# Reshaping a nanobody's interface with a thioesterase

The target is a thioesterase from Pseudomonadota.

Target sequence: METNTIIEVTEDDCDDLGHLNHVTAVRYLETAREDWYRACGLYEGLPEGVYTKSGVVVNINYNYADECFLGEKVSCLTRPVSMGTKSFTLYHEIVKPNGNVAIHGENTSVIMDIEARAIVPVPDCMARHLPKRS

Starting nanobody, numbered sequentially like the target: QVQLQESGGGLVQPGGSLRLSCAASGSSISGAVVGWYRQAPGKQREPVAISITETVLRYAEPVKGRFTISRDNAQNKVYLQMNSLKPEDTAVYYCWLFEVKTLKDSWGQGTQVTVSS

Backbone model:
Amino acid sequence: METNTIIEVTEDDCDDLGHLNHVTAVRYLETAREDWYRACGLYEGLPEGVYTKSGVVVNINYNYADECFLGEKVSCLTRPVSMGTKSFTLYHEIVKPNGNVAIHGENTSVIMDIEARAIVPVPDCMARHLPKRS
Amino acid sequence: QVQLQESGGGLVQPGGSLRLSCAASGSSISGAVVGWYRQAPGKQREPVAISITETVLRYAEPVKGRFTISRDNAQNKVYLQMNSLKPEDTAVYYCWLFEVKTLKDSWGQGTQVTVSS
Repeated sequence: METNTIIEVTEDDCDDLGHLNHVTAVRYLETAREDWYRACGLYEGLPEGVYTKSGVVVNINYNYADECFLGEKVSCLTRPVSMGTKSFTLYHEIVKPNGNVAIHGENTSVIMDIEARAIVPVPDCMARHLPKRS
Repeated sequence: QVQLQESGGGLVQPGGSLRLSCAASGSSISGAVVGWYRQAPGKQREPVAISITETVLRYAEPVKGRFTISRDNAQNKVYLQMNSLKPEDTAVYYCWLFEVKTLKDSWGQGTQVTVSS
């Protein structure tokens, strides 16, 4: 499953030159991951912000290839890459309105059960969308 | 060794507010999942508010809209702002830290919150 998260670059997201701050771009991809988890059904039947399981990032490898500017509506793409025993890897892109890829790369995460206070195997609702690591 | 020290508990009237503070030492909260659990007499310890990151926050349903978790990474502290307090919120509140790199958690000693007229 592949998801697309549309975000408009605002003044608060930018440096003095109207360029998207690179730390804020990482937060856009945090939002995109949350959308992917929701699309998988991780939060099914739960009120907004009331969840028993949450993704926790353990590694990020992103590359900056172009600038994003104030006022642009960017597409934050998320797609599955692989799954280990308890970890999973997602690929992201931030794509500008002109079609250029501004940011791309992978992150590896685990799922925490908040009540159990433990890292759990990837839930079935997510696992069915993740290729197993070869 | 991670140590957590809570403060800010006490006795408050229904509808009142309290701000809990937790000072962490021995590990940075920047690389951690942090939060607050509570335990009322005769009940199991339950999650109240969890900060996965500075912006990914999770709340128990009974406290959502009334409690706000926040953190100050520079001071290595975690806060719980508790508004519109009810007698049902009476419990010992525990600070909790989970180190992602080591998969180990740590607990504070707890602070008593009592909501009573």

All structures and outcomes here come from comparing predicted interfaces, not from measurement.

## The CDR loops at target M112, R117 and E30

The first mutant carries V33->M, L103->R and D105->Q. In the parent, binder V33 rests on target V56 and M112, L103 grazes target I119, and D105 forms a salt bridge with target R117. The mutant ranks far lower, with no reliable placement on the target. Losing the charge pair while adding an arginine nearby could be responsible, as could crowding by methionine.

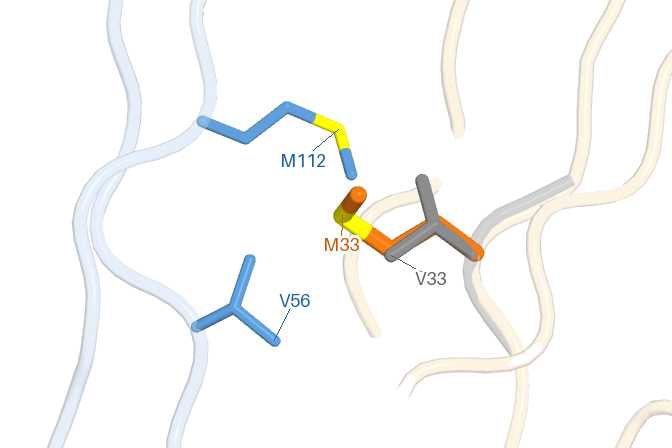
V33->M overlaid on the parent's pose, with the old side chain gray, the new one orange, and target V56 and M112 blue. In every panel, a dashed line is a polar contact in that particular model; the text follows the consensus of the predictions, so the two can differ.

Next come T55->L, F98->Q and D105->S. Binder T55 hydrogen-bonds to target E30, F98 lies against target M112 and I119, and D105 pairs with target R117. This is expected to be a much weaker binder, and its pose is uncertain. Glutamine probably covers the hydrophobic patch poorly, and serine cannot supply aspartate's charge.

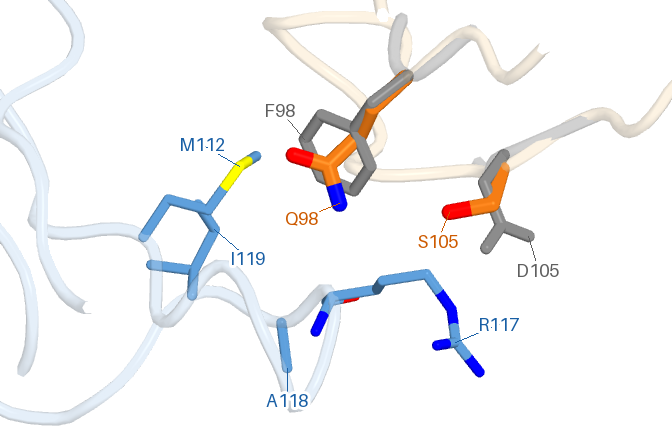
F98->Q and D105->S in the parent's pose, beside target M112, R117 and I119.

T53->Q, T55->V and L103->K replace both binder threonines that hydrogen-bond to target E30, plus the leucine beside target I119. The ranking falls steeply, and no dependable complex emerges. Valine has no hydroxyl and glutamine has a different reach, so the hold on E30 may suffer, though the lysine could also contribute.

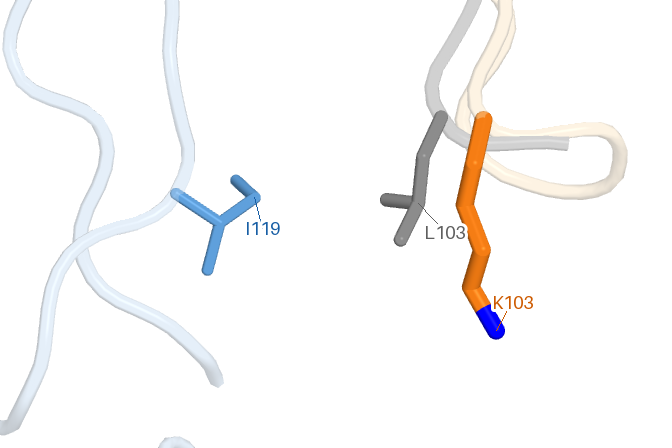
L103->K in the parent's pose, beside target I119.

L57->A, Y59->F and V100->K span two loops. Binder L57 brushes target G49, Y59 makes a backbone-to-backbone hydrogen bond with that glycine, and V100 sits on target V56 and V58. The mutant ranks far below the parent and has no clear pose. A charged lysine facing two valines is my main suspect.

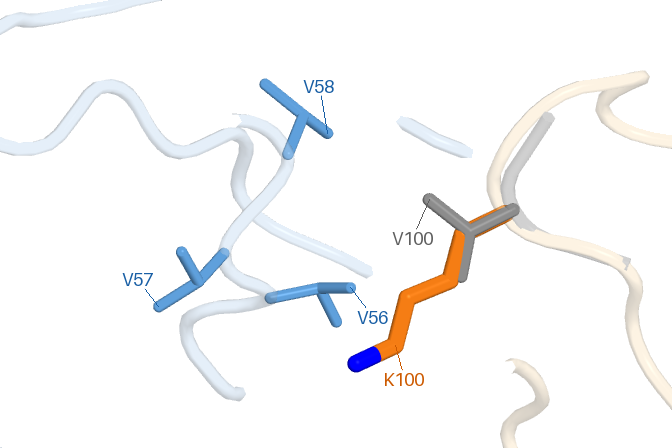
V100->K in the parent's pose, against target V56, V57 and V58.

## CDR2 and the target's acidic helix

With L57->F, R58->W and F98->Y we reach binder R58, which forms a salt bridge with target E34, hydrogen-bonds to target Y43 and S54, and leans on target Y51 and I114. Binder L57 borders target G49, while F98 covers target M112 and I119. Predicted binding is much weaker, with the geometry unresolved. Tryptophan is unlikely to reproduce arginine's polar network, although its effect is not isolated.

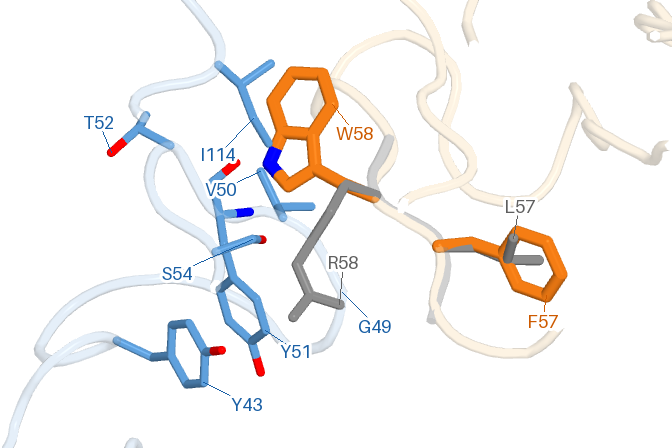
R58->W and L57->F in the parent's pose, near target Y43, G49, Y51, S54 and I114.

V33->L, R58->Q and D105->T alter the binder's contact with target V56 and M112 and its salt bridges to target E34 and R117. This mutant also ranks far lower, without a trustworthy pose. Glutamine and threonine remain polar but are neutral, which suggests that charge matters at one or both sites.

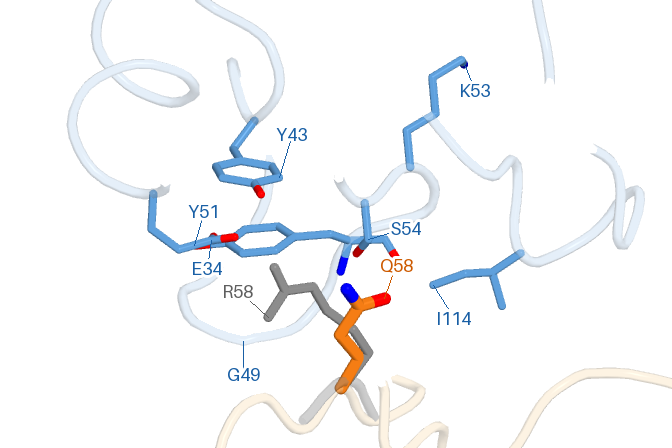
R58->Q in the parent's pose, among target E34, Y43, Y51 and S54.

Another mutant combines V56->R, V100->P and K101->R. Binder V56 touches target E30, V100 meets target V56 and V58, and K101 has no steady partner. It is expected to be a far weaker binder, and its contacts cannot be read with confidence. Arginine looks reasonable beside an acidic helix, but it may be too bulky, or proline may distort CDR3.

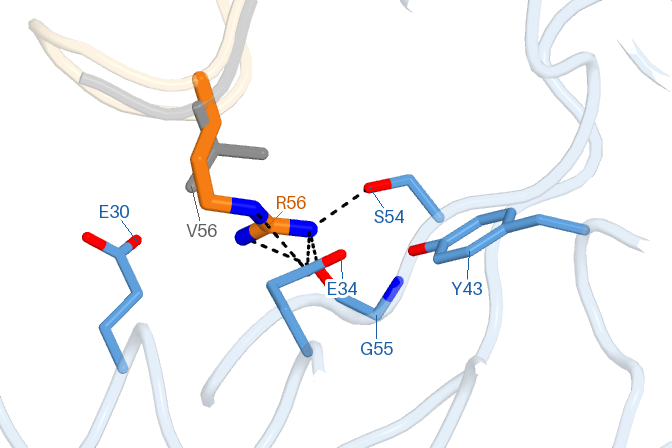
V56->R near target E30, E34, Y43 and S54.

T53->S, T55->G and V56->I all face target E30, where the binder's threonines make hydrogen bonds and its valine provides packing. The mutant ranks higher and becomes the parent. Binder S53 keeps its hydrogen bond, G55 only skims E30, and I56 reaches both target E30 and E34. The hydrogen bond from position 55 thus looks dispensable. Glycine may let the loop settle against the helix, though the three replacements cannot be separated here.

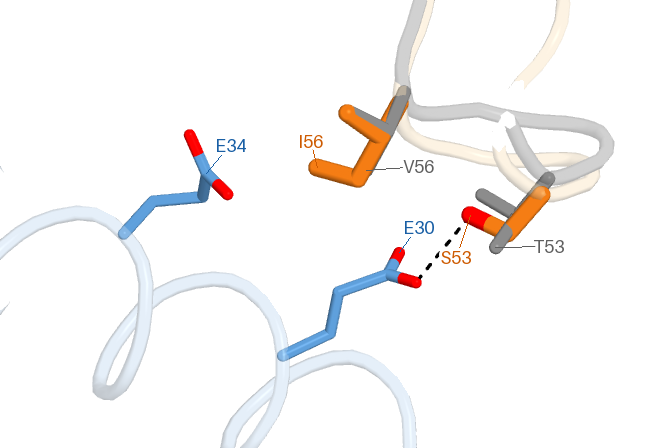
V56->I and T53->S against target E30 and E34.

On this parent, S53->T and I56->V restore two starting residues, alongside Y59->F. Binder S53 bonds to target E30, I56 contacts target E30 and E34, and Y59 holds target G49 through the backbone. The result is expected to be a stronger binder, and all three replacements carry forward. Binder T53 now packs against E30 as well as bonding to it, V56 touches both glutamates, and F59 keeps the backbone bond, which needs no hydroxyl. Isoleucine is evidently unnecessary for reaching E34, and threonine's methyl may add a useful contact.

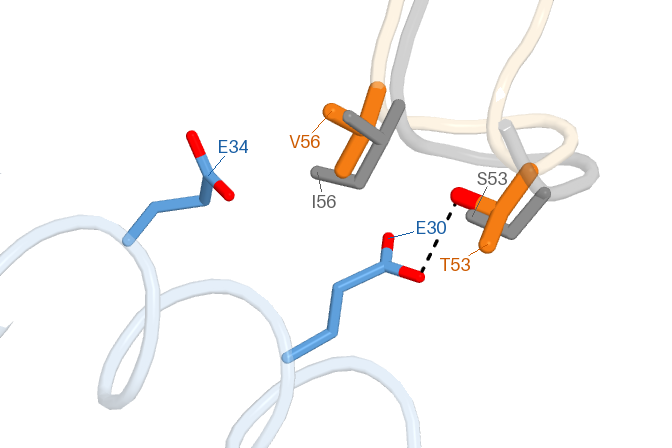
I56->V and S53->T beside target E30 and E34.

## Around target S54, I114 and the G49 loop

I52->T, L103->M and D105->N change the binder residues that rest on target S54, graze target I119 and pair with target R117, respectively. The mutant ranks far below the new parent, with no convincing pose. Since the side chains stay similar in size, the lost charge at 105 or added polarity at 52 seems likelier than crowding.

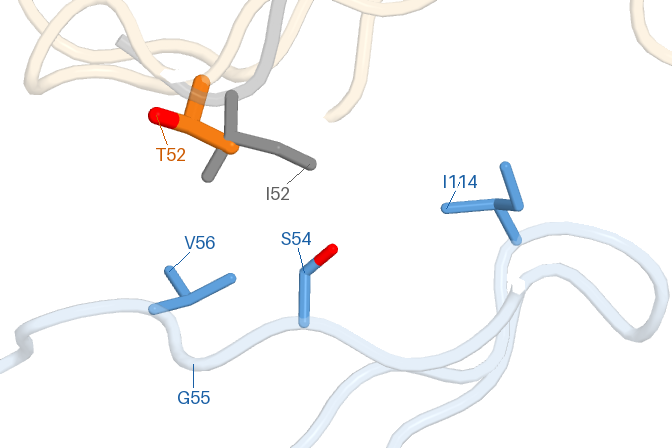
I52->T in the parent's pose, near target S54, G55, V56 and I114.

G55->Y, R58->E and D105->Y replace the binder's glycine beside target E30 and its partners for target E34 and R117. Much weaker binding is predicted, and the placement is unreliable. Both salt bridges become impossible, and a glutamate at 58 would probably be repelled by target E34.

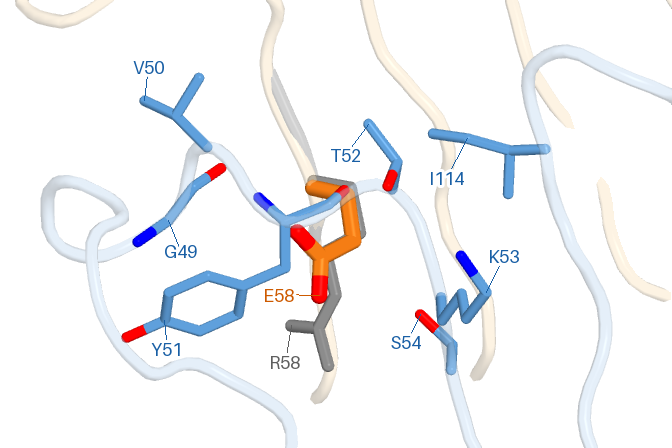
R58->E in the parent's pose, near target Y51, S54 and I114.

Next are I50->Y, F59->L and V100->I. Binder I50 lies on target I114, F59 bonds to the backbone of target G49, and V100 touches target V56. The mutant ranks much lower, and the nanobody shifts. Binder Y50 keeps I114 and gains packing on target T52 and a hydrogen bond to target S54, while I100 retains its contact. However, binder L59 loses G49, and binder V33, P47 and R58 lose their packing on target V56, E115 and Y51, respectively. The larger tyrosine may win local contacts by displacing the rest of the interface.

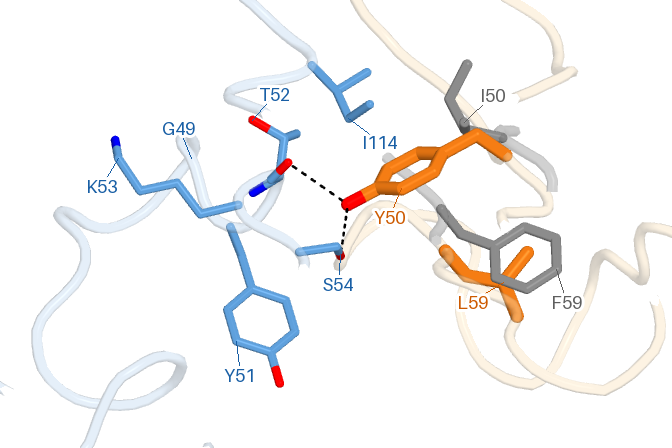
I50->Y and F59->L with target G49, T52, S54 and I114.

I52->S, V56->F and F59->L act along CDR2, where the parent's residues meet target S54, the E30 and E34 pair, and G49, in that order. This is expected to be a much weaker binder, with no well-defined complex. Serine may leave a gap over target S54, while phenylalanine may crowd the helix.

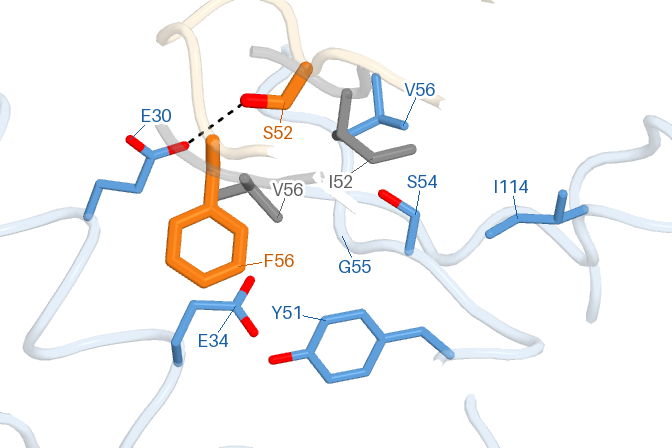
V56->F and I52->S near target E30, E34 and S54.

L57->Q, F59->Y and D105->Y involve the binder's light touch and backbone bond at target G49, and its salt bridge to target R117. The ranking drops sharply and the pose is uncertain. Tyrosine at 59 supports the interface in the starting design, so suspicion falls more on the other replacements, especially the loss of aspartate.

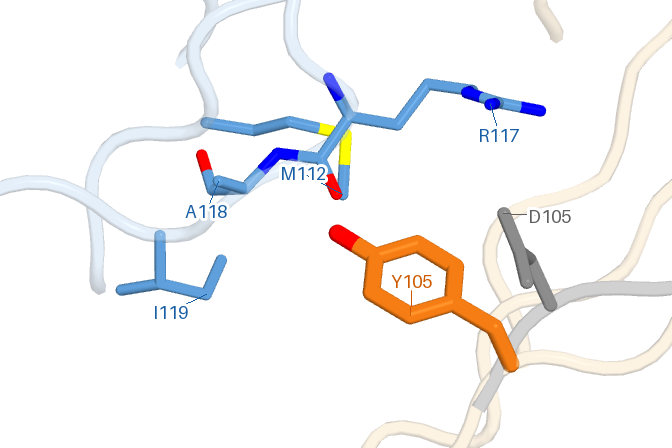
D105->Y beside target M112, R117 and I119.

## The target's I119 patch and helix face

L57->G, F98->Y and L103->W change the binder's ring on target M112 and I119, plus the leucines that skim target G49 and I119. The mutant ranks far lower and adopts a different pose. Binder Y98 hydrogen-bonds to target K86 and S87 and packs against them and I119. Binder W103 meets target M83, G84 and R133, and G57 has no stable contact. The new aromatics may favor another surface that compensates poorly for the original arrangement.

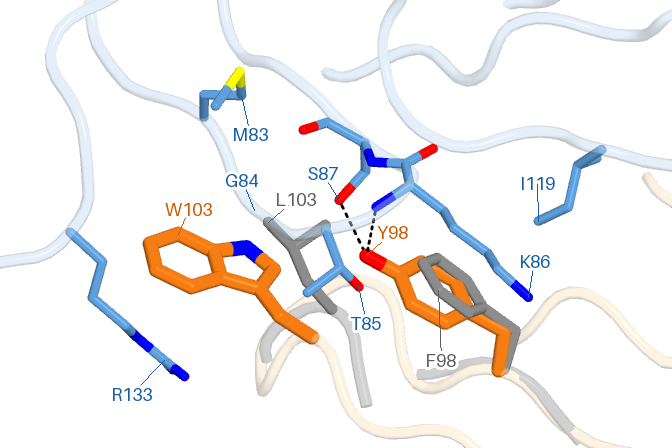
F98->Y and L103->W, with the parent overlaid on the mutant's pose, near target M83, K86, S87, I119 and R133.

I52->V, V56->M and L103->P affect the binder's packing on target S54, its packing on target E30 and E34, and its glancing contact with target I119. Expected binding is far weaker, and no reliable pose is available to explain it. Proline might disturb the CDR3 backbone, or either CDR2 replacement might spoil the fit.

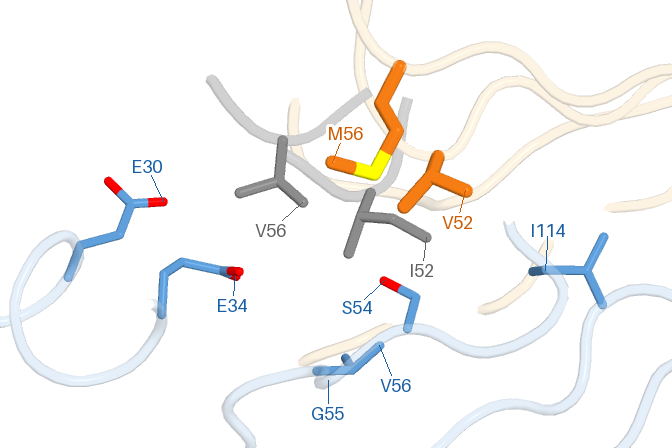
I52->V and V56->M near target E30, E34 and S54.

I50->L, T53->W and V56->K come together. In the parent, I50 touches target I114, T53 bonds to target E30, and V56 lies against target E30 and E34. The mutant ranks much lower. Binder L50 keeps I114, and K56 forms salt bridges with both glutamates and a hydrogen bond to the backbone of target G55. Yet binder W53 trades E30 for packing on target R27, and F59 loses its bond to target G49. The new charge pairs, which must pay for shedding water, apparently do not offset those losses.

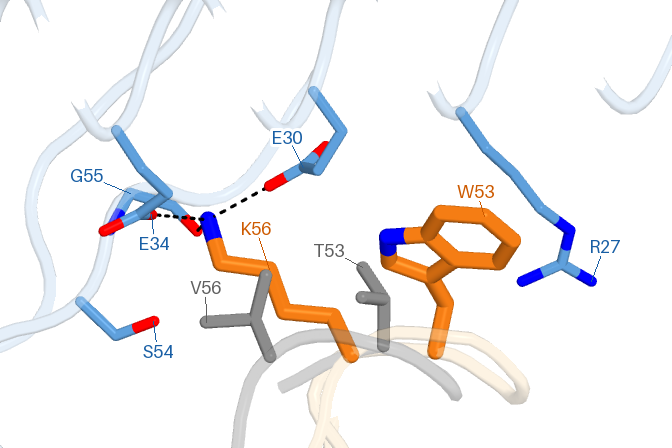
V56->K and T53->W with target R27, E30, E34 and G55.

V33->A, F59->I and F98->Y alter the binder's valine on target V56 and M112, its backbone partner for target G49, and its ring on target M112 and I119. The mutant ranks far lower and cannot be placed confidently. Alanine may underfill the hydrophobic patch, and tyrosine's hydroxyl may be unwelcome there, consistent with the other mutants carrying F98->Y.

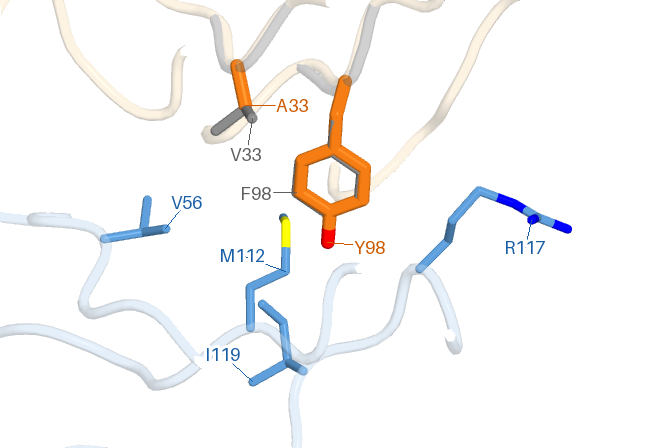
F98->Y and V33->A in the parent's pose, against target V56, M112 and I119.

## The whole interface

The best design is the parent produced by S53->T, I56->V and Y59->F. Its only net replacements are T55->G and Y59->F, yet it ranks far higher than the start and has a confidently predicted interface. Neither replacement is tested alone, so the credit cannot be divided.

Final sequence: QVQLQESGGGLVQPGGSLRLSCAASGSSISGAVVGWYRQAPGKQREPVAISITEGVLRFAEPVKGRFTISRDNAQNKVYLQMNSLKPEDTAVYYCWLFEVKTLKDSWGQGTQVTVSS

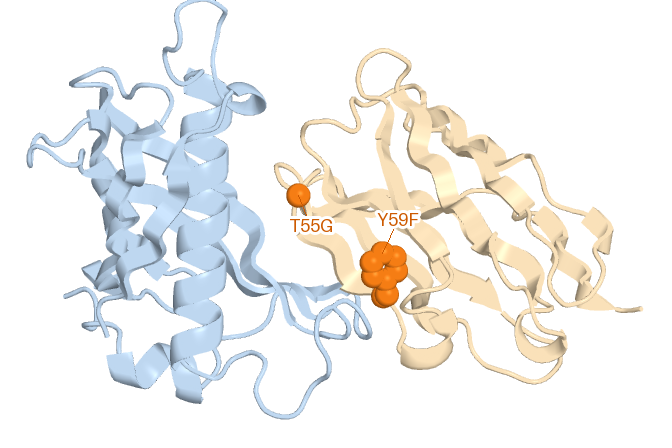
The final complex, with the target pale blue, the binder pale orange, and the positions of T55->G and Y59->F marked by orange spheres.

The predictions favor a binder with two charged anchors: R58 for target E34, Y43 and S54, and D105 for target R117. They also favor nonpolar packing, with binder V33, W96, F98 and V100 over the patch formed by target V56, M112 and I119, and binder I50 and I52 against target I114 and S54. The binder's framework residues Y37, P47 and W107, never varied here, add contacts around target I114, E115 and R117.

Facing the acidic helix, the preferred binder side chains are compact: a small hydroxyl donor at 53, glycine at 55 and a branched aliphatic residue at 56. An aromatic at 59 accompanies the backbone bond to target G49.

The predictions argue against removing either anchor's charge, putting polar groups on the hydrophobic patch, or adding bulk to CDR2, even when it brings new contacts. Because every mutant carries several replacements, these preferences remain inferences from the overall pattern.